Student: The target is a DUF3828 domain-containing protein from Neisseriaceae.

Target sequence: MKKILMGATLALLSLTASAQDPLQSQKLQIVKKIYKNGGDMGVLLNYASRDLKSVFDEDERNTPEGEMGCIDYDVTIQGQDSNPKEIIHSLKTSVTSNGNVLVTFKNLGQRMKLIYVMKCHNGRCLVDDVLEKGKSFKQQVRQCIRG

Starting minibinder: GWVVRKLLKILEKLYPAEERRILRIMREFGADDPDELTPAEWSQIKNLAVDFLKKNIPGFKITPA

Predicted structure:
Amino acid sequence: MKKILMGATLALLSLTASAQDPLQSQKLQIVKKIYKNGGDMGVLLNYASRDLKSVFDEDERNTPEGEMGCIDYDVTIQGQDSNPKEIIHSLKTSVTSNGNVLVTFKNLGQRMKLIYVMKCHNGRCLVDDVLEKGKSFKQQVRQCIRG
Amino acid sequence: GWVVRKLLKILEKLYPAEERRILRIMREFGADDPDELTPAEWSQIKNLAVDFLKKNIPGFKITPA
Repeated sequence: MKKILMGATLALLSLTASAQDPLQSQKLQIVKKIYKNGGDMGVLLNYASRDLKSVFDEDERNTPEGEMGCIDYDVTIQGQDSNPKEIIHSLKTSVTSNGNVLVTFKNLGQRMKLIYVMKCHNGRCLVDDVLEKGKSFKQQVRQCIRG
Repeated sequence: GWVVRKLLKILEKLYPAEERRILRIMREFGADDPDELTPAEWSQIKNLAVDFLKKNIPGFKITPA
């Protein structure tokens, strides 16, 4: 019973640690690097999980010659055009209760809201997905590739 | 730069003379790469490439985000 009580104590400590995400600083730094110059898909890809990278690779492989493919916009800026200064000056980031990163900004006068889904292993975090109005970027691209 | 890079890749393969023309315009802006363009400049480059491809590839589409 002592080990079960210590297990319950560890569960309480785990709840406290979850409420104060120990990887919060790293997650915020990754997202801040993505937005350092107003949103950068190249930086996103540098911090992308293997699964997220595979979506970009699959889109490339399945894009007919002369077509843009399924990823024909920049997910970080939510469009094809940007005002990088507007994005930088309006950027707000926070870690969610689920351990993801909420990002809001304005681009070309439009308010944008994204959730960067973080996947962490052995204290190192990567971006595994982006939620656009609650919808998975990976899923919608894969659905588009399938036709 | 993501969208402009994809457009330039299509032009490189299918319309290399137009790619060279657009790259020359980019160099006049002081850019050797889409990431060096200001927002106004890369919007202009994007529009040049899109307008050309719509005229020259039947059914060419670029989907709004």

Tutor: All structures here are computed, and every effect on binding comes from calculation rather than experiment.

Student: What does W42Q do? The binder's Trp42, in helix 3, rests against the target's Gln80 and Asp81.

Tutor: It is predicted to be advantageous, and this mutant becomes the parent sequence. Gln42 makes no lasting contact, while the binder's Ile62 now reaches the target's Asp72. Removing a bulky ring from this polar loop may let the binder settle better.

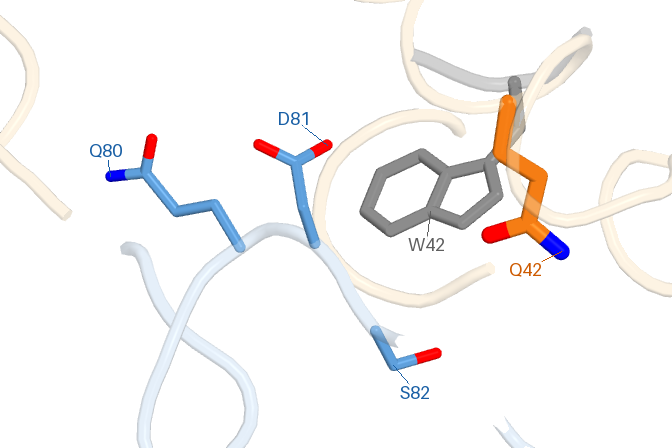
W42Q near the target's Gln80, Asp81 and Ser82, with the old side chain gray, the new one orange and target residues blue. Only one of the repeated predictions is pictured each time, with dashes for its possible hydrogen bonds; the discussion ignores those that don't recur across predictions.

Student: And L14V? Leu14, in the binder's first helix, touches the target's Glu65.

Tutor: The change is predicted to be tolerated, with no gain, so the parent sequence stays. Valine still reaches Glu65, suggesting that leucine's extra length is unnecessary.

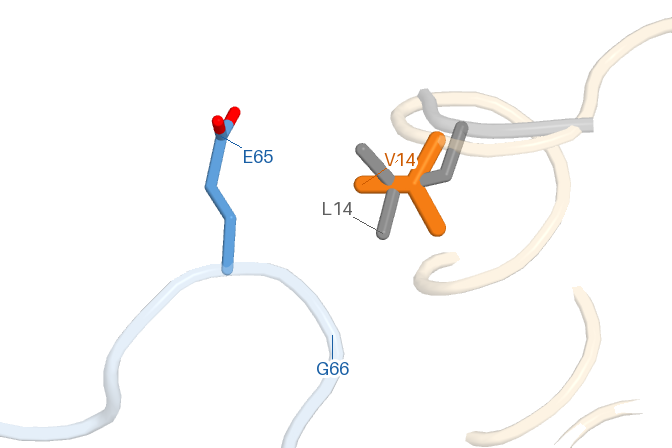
L14V beside the target's Glu65 and Gly66.

Student: What about W2F/K6W/S43N? The binder's Trp2 contacts the target's Met41, Phe56 and Ile71. Lys6 pairs with target Asp59 and hydrogen-bonds to the Met68 and Ile71 backbone, and Ser43 bonds to target Asp81.

Tutor: The predicted effect is strongly negative, and no reliable binding arrangement emerges. Tryptophan probably cannot replace lysine's polar contacts, but the three changes share the suspicion.

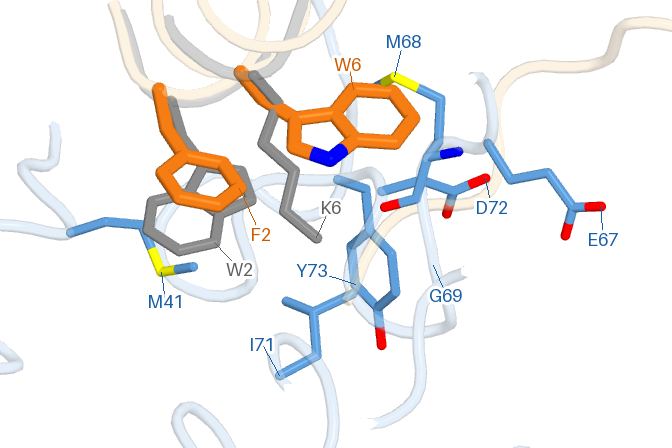
W2F/K6W overlaid on the parent pose, near the target's Met41, Met68 and Ile71.

Student: How does L14P fare, at the binder position touching the target's Glu65?

Tutor: The modelled interaction gets much weaker. Pro14 loses that contact, and binder residues 3, 43 and 62 each lose one too. Proline lacks the backbone NH a helix needs, so it probably distorts helix 1.

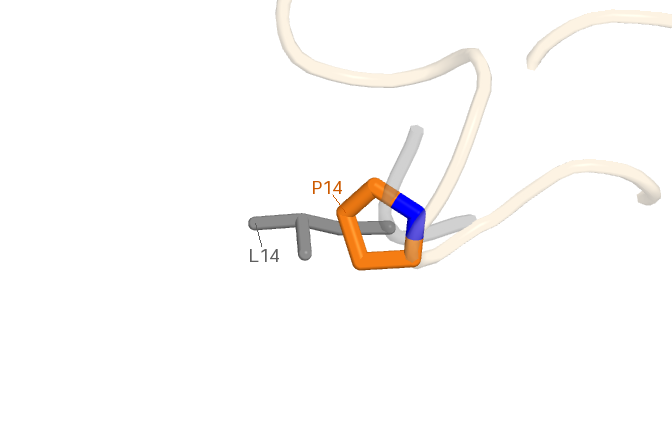
L14P, with the parent binder overlaid on the new pose.

Student: Now I62S. This binder loop residue lies against the target's Met68, Asp72 and Gln80.

Tutor: That is predicted to be damaging. Ser62 offers only a backbone hydrogen bond to Gln80, and neighbouring Thr63 loses its backbone bond to Asp72. Isoleucine's hydrophobic bulk seems to hold the loop in place.

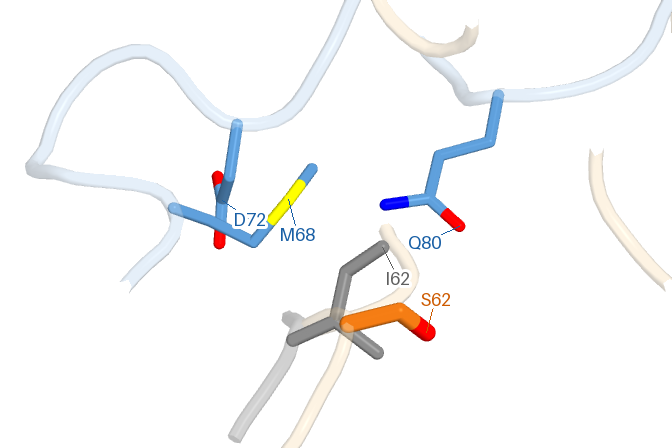
I62S with the target's Met68, Asp72 and Gln80.

Student: What about W2F alone? Besides its packing, the binder's Trp2 hydrogen-bonds to the target's Ile71 backbone.

Tutor: The predicted effect is neutral, and the change is not kept. Phe2 still contacts the target's Met41, Phe56 and Ile71, so an aromatic ring appears sufficient without the bond. This points to K6W, S43N or the combination as the earlier problem.

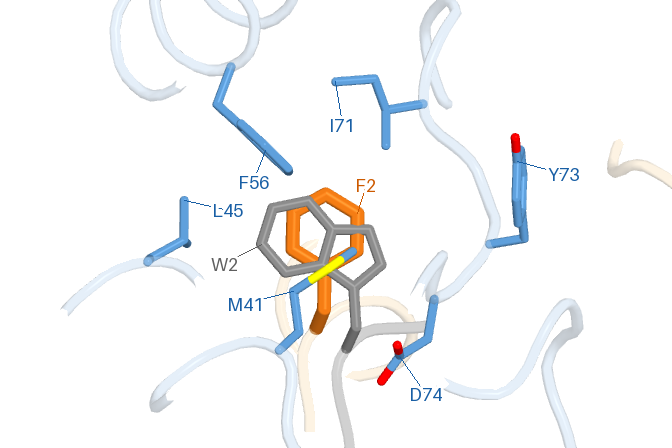
W2F among the target's Met41, Phe56 and Ile71.

Student: And I57N? The binder's Ile57 sits in a loop against the target's Gly66.

Tutor: The modelled interaction gets stronger, making this the new parent sequence. Asn57 hydrogen-bonds to the Gly66 backbone. Glycine leaves its backbone exposed, which plausibly suits an amide better than a hydrocarbon. Elsewhere, the binder's Lys46 packs against target Asp81, while Trp2 loses its hydrogen bond.

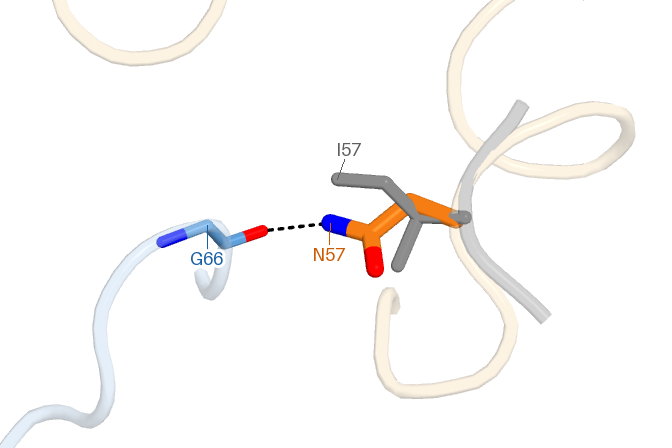
I57N beside the target's Gly66.

Student: What does A65D do? The binder's last residue only grazes the target's Gln80 and Asp81.

Tutor: It is predicted to be tolerated, leaving the parent sequence unchanged. Asp65 bonds to the Gln80 backbone but brings negative charge near Asp81, and the binder's Lys6 loses its salt bridge to target Asp59. Gains and losses may cancel.

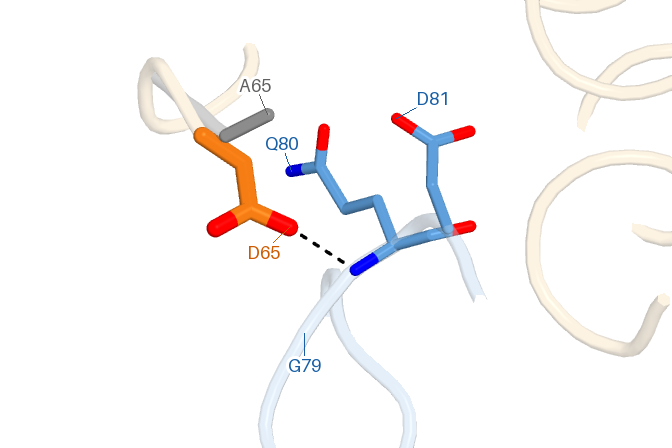
A65D near the target's Gly79, Gln80 and Asp81.

Student: And P39N? Pro39, in the binder's third helix, meets the target's Pro84.

Tutor: Here the predicted effect is negative. Asn39 keeps that contact and adds a hydrogen bond to the target's Ser82 backbone, so the contacts do not explain the decline.

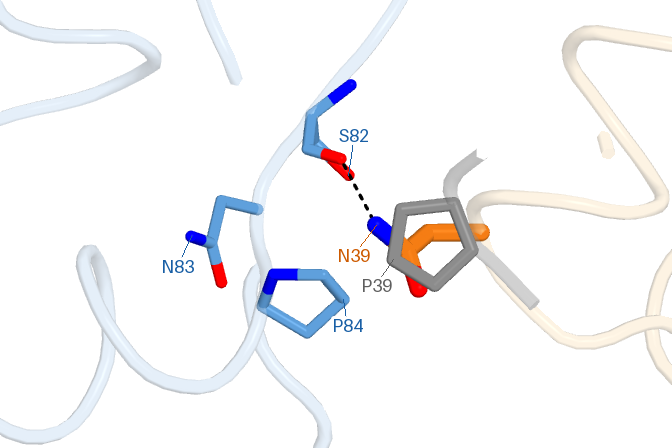
P39N beside the target's Ser82, Asn83 and Pro84.

Student: What about K13M? In the parent sequence, Lys13 lies along the target's Glu65 and forms a salt bridge with it.

Tutor: It is predicted to be severely damaging. Met13 still touches Glu65 but cannot pair with its charge. Since the two side chains are similar in length, the positive charge is probably what counts.

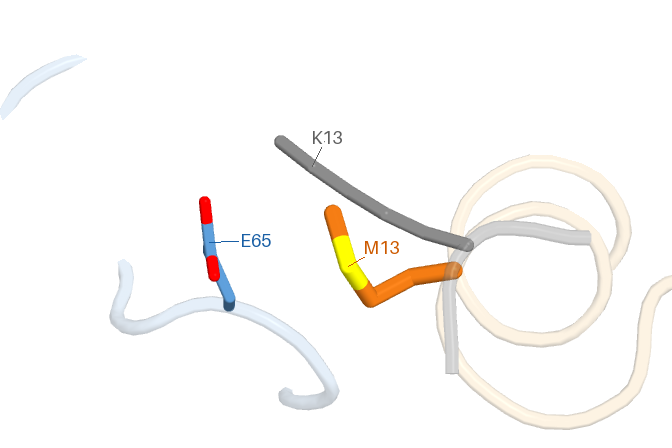
K13M next to the target's Glu65.

Student: How about P39A, again opposite the target's Pro84?

Tutor: The modelled interaction stays about the same, and the parent sequence keeps proline. Ala39 also touches Pro84, so a small nonpolar side chain seems enough.

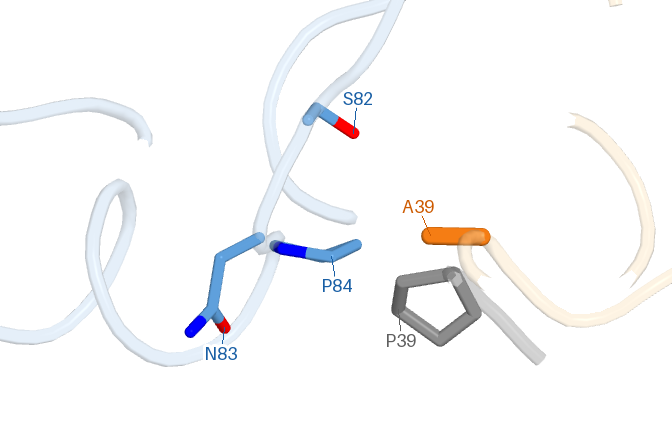
P39A beside the target's Ser82, Asn83 and Pro84.

Student: Next is K13V/P39F/P64N. The binder's Lys13 pairs with the target's Glu65, Pro39 meets Pro84, and Pro64 brushes Gln80.

Tutor: The modelled interaction gets far weaker. Phe39 spreads over target residues 82 to 84 and Asn64 remains peripheral, while Val13 touches Glu65 without a salt bridge. Given K13M, the lost charge could suffice, though the other changes may contribute.

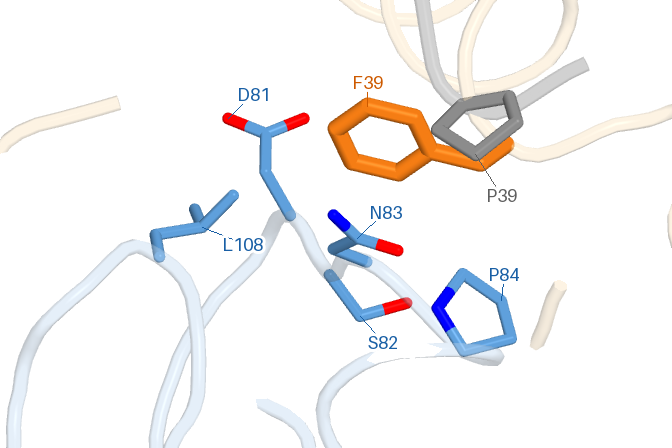
P39F near the target's Ser82, Asn83 and Pro84.

Student: And F60W? The binder's Phe60, in a loop, rests on the target's Met68.

Tutor: The predicted effect is sharply negative, with no trustworthy placement of the binder. The larger ring may not fit around Met68, which binder residues 6, 7, 10 and 62 also surround.

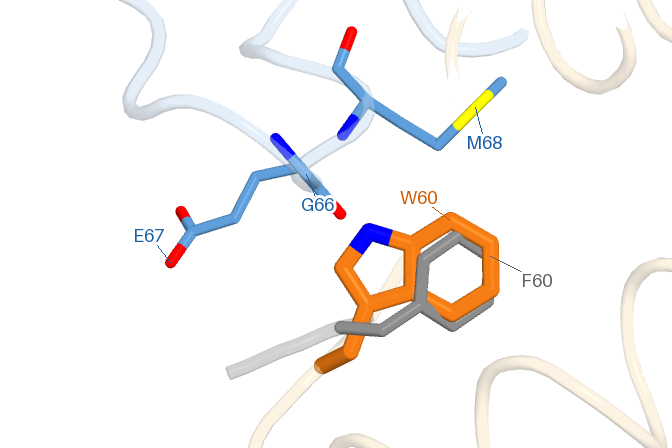
F60W overlaid on the parent pose, by the target's Gly66, Glu67 and Met68.

Student: What of V3T/L7M/K13F? The binder's Val3 touches the target's Tyr73 and Gln80, Leu7 touches Met68, and Lys13 pairs with Glu65.

Tutor: This mutant is predicted to be highly damaging, and its position on the target is uncertain. It removes the Lys13 charge again, so we cannot judge V3T or L7M separately.

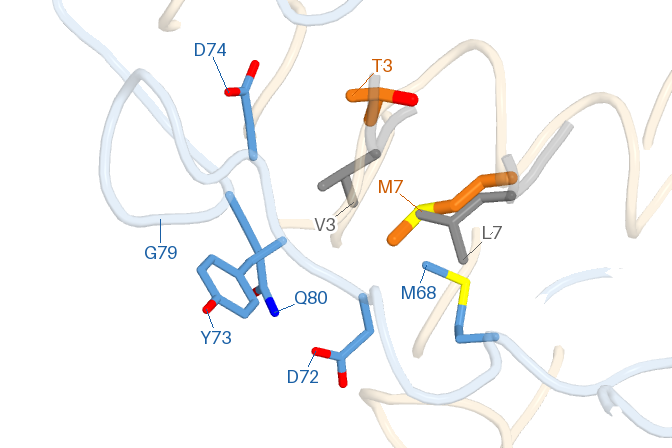
V3T/L7M overlaid on the parent pose, near the target's Met68, Tyr73 and Gln80.

Student: And N57L/I62F/T63S? The binder's Asn57 bonds to target Gly66, Ile62 contacts Met68, Asp72 and Gln80, and Thr63 hydrogen-bonds to Asp72 and Gln80.

Tutor: The modelled interaction gets weaker. Leu57 merely touches Gly66, Phe62 and Ser63 both lose Asp72, and the binder's Ile10 and Phe60 come away from Met68. Any of these losses might matter.

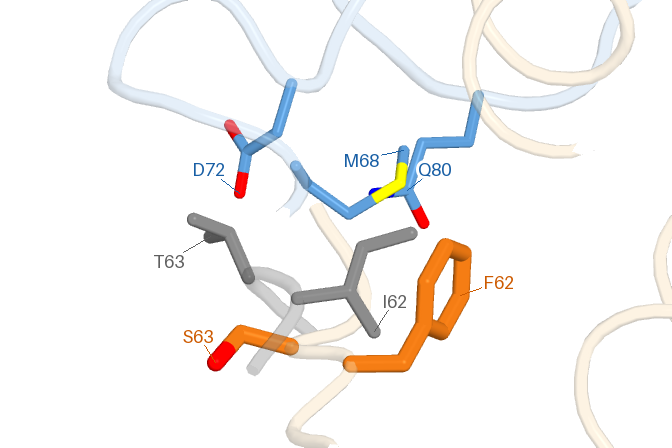
I62F/T63S with the target's Met68, Asp72 and Gln80.

Student: What does I62E do to the isoleucine lying against the target's Met68, Asp72 and Gln80?

Tutor: A large negative effect is predicted. Glu62 holds no stable contact, and the binder's Thr63 loses its backbone bond to Gln80. A carboxylate between hydrophobic Met68 and acidic Asp72 is probably a poorer match even than serine.

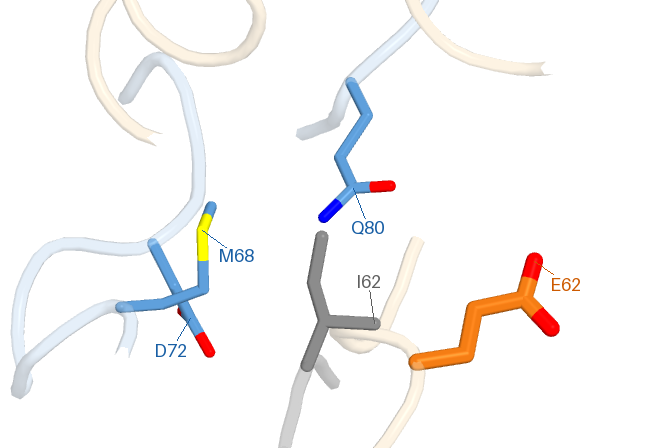
I62E with the target's Met68, Asp72 and Gln80.

Student: How about W2Y/K61Y/T63K? The binder's Trp2 now contacts the target's Met41, Leu45, Phe56 and Asp74. Lys61 skims Met68, and Thr63 bonds to Asp72 and Gln80.

Tutor: The combination is predicted to be damaging. Lys63 keeps the backbone bonds and gains a salt bridge to Asp72, Tyr61 stays marginal, and Tyr2 touches only Met41 and Ile71. Reduced packing at position 2 is one possible cause, but nothing isolates it.

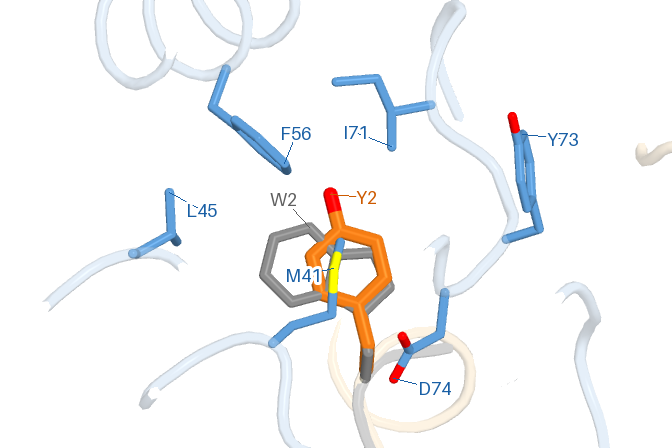
W2Y among the target's Met41, Leu45, Phe56 and Ile71.

Student: And W2F/L14V/N47Q? The binder's Trp2 has those same contacts, Leu14 touches target Glu65, and Asn47, in helix 3, has no regular partner.

Tutor: The predicted effect is positive, and all three changes are kept. Phe2 contacts the target's Met41, Ile71, Tyr73 and Asp74, Val14 retains Glu65, and Gln47 stays unengaged. W2F and L14V were each neutral in an earlier parent sequence, and N47Q never appears alone, so the source of the gain is unclear.

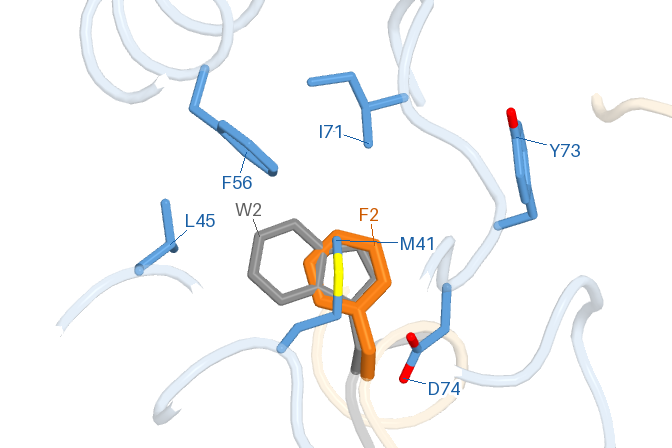
W2F among the target's Met41, Ile71, Tyr73 and Asp74.

Student: Which sequence comes out best overall?

Tutor: That last mutant, carrying W2F/L14V/W42Q/N47Q/I57N. Its modelled interaction is much stronger than the starting design's, and its interface is predicted with confidence.

Final sequence: GFVVRKLLKILEKVYPAEERRILRIMREFGADDPDELTPAEQSQIKQLAVDFLKKNNPGFKITPA

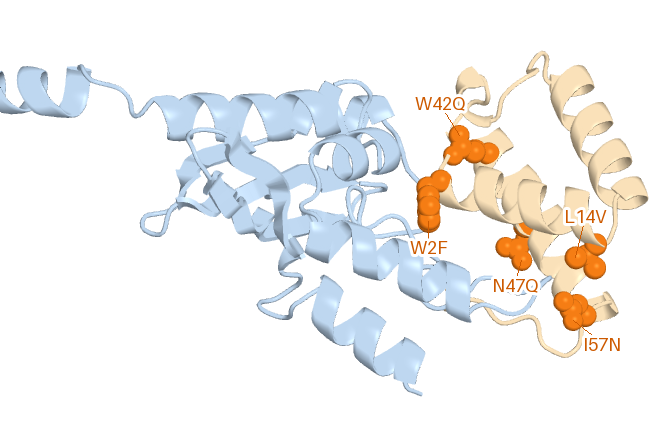
The final complex, with the target pale blue, the binder pale orange and side chains that differ from the start as orange spheres.

Student: So what does this target want from a binder?

Tutor: The predictions favor a close hydrophobic fit around the target's Met68, supplied by the binder's Leu7, Ile10, Phe60 and Ile62. Beside it, phenylalanine or tryptophan at position 2 covers target Met41, and Val3 meets Tyr73 and Gln80.

They also favor binder groups that bond to the target's exposed loops: Lys6 to the Met68 and Ile71 backbone, Asn57 to Gly66, and Thr63 to Asp72 and Gln80. Lys46 pairs with the acidic Asp81. Lysine is favored at 13 too, although its salt bridge to Glu65 is not evident in the final model. Glutamine is preferred over tryptophan at 42, and proline or alanine serves at 39.

They disfavor proline at 14, asparagine at 39, tryptophan at 60, serine or glutamate at 62, and removing the charge at 13.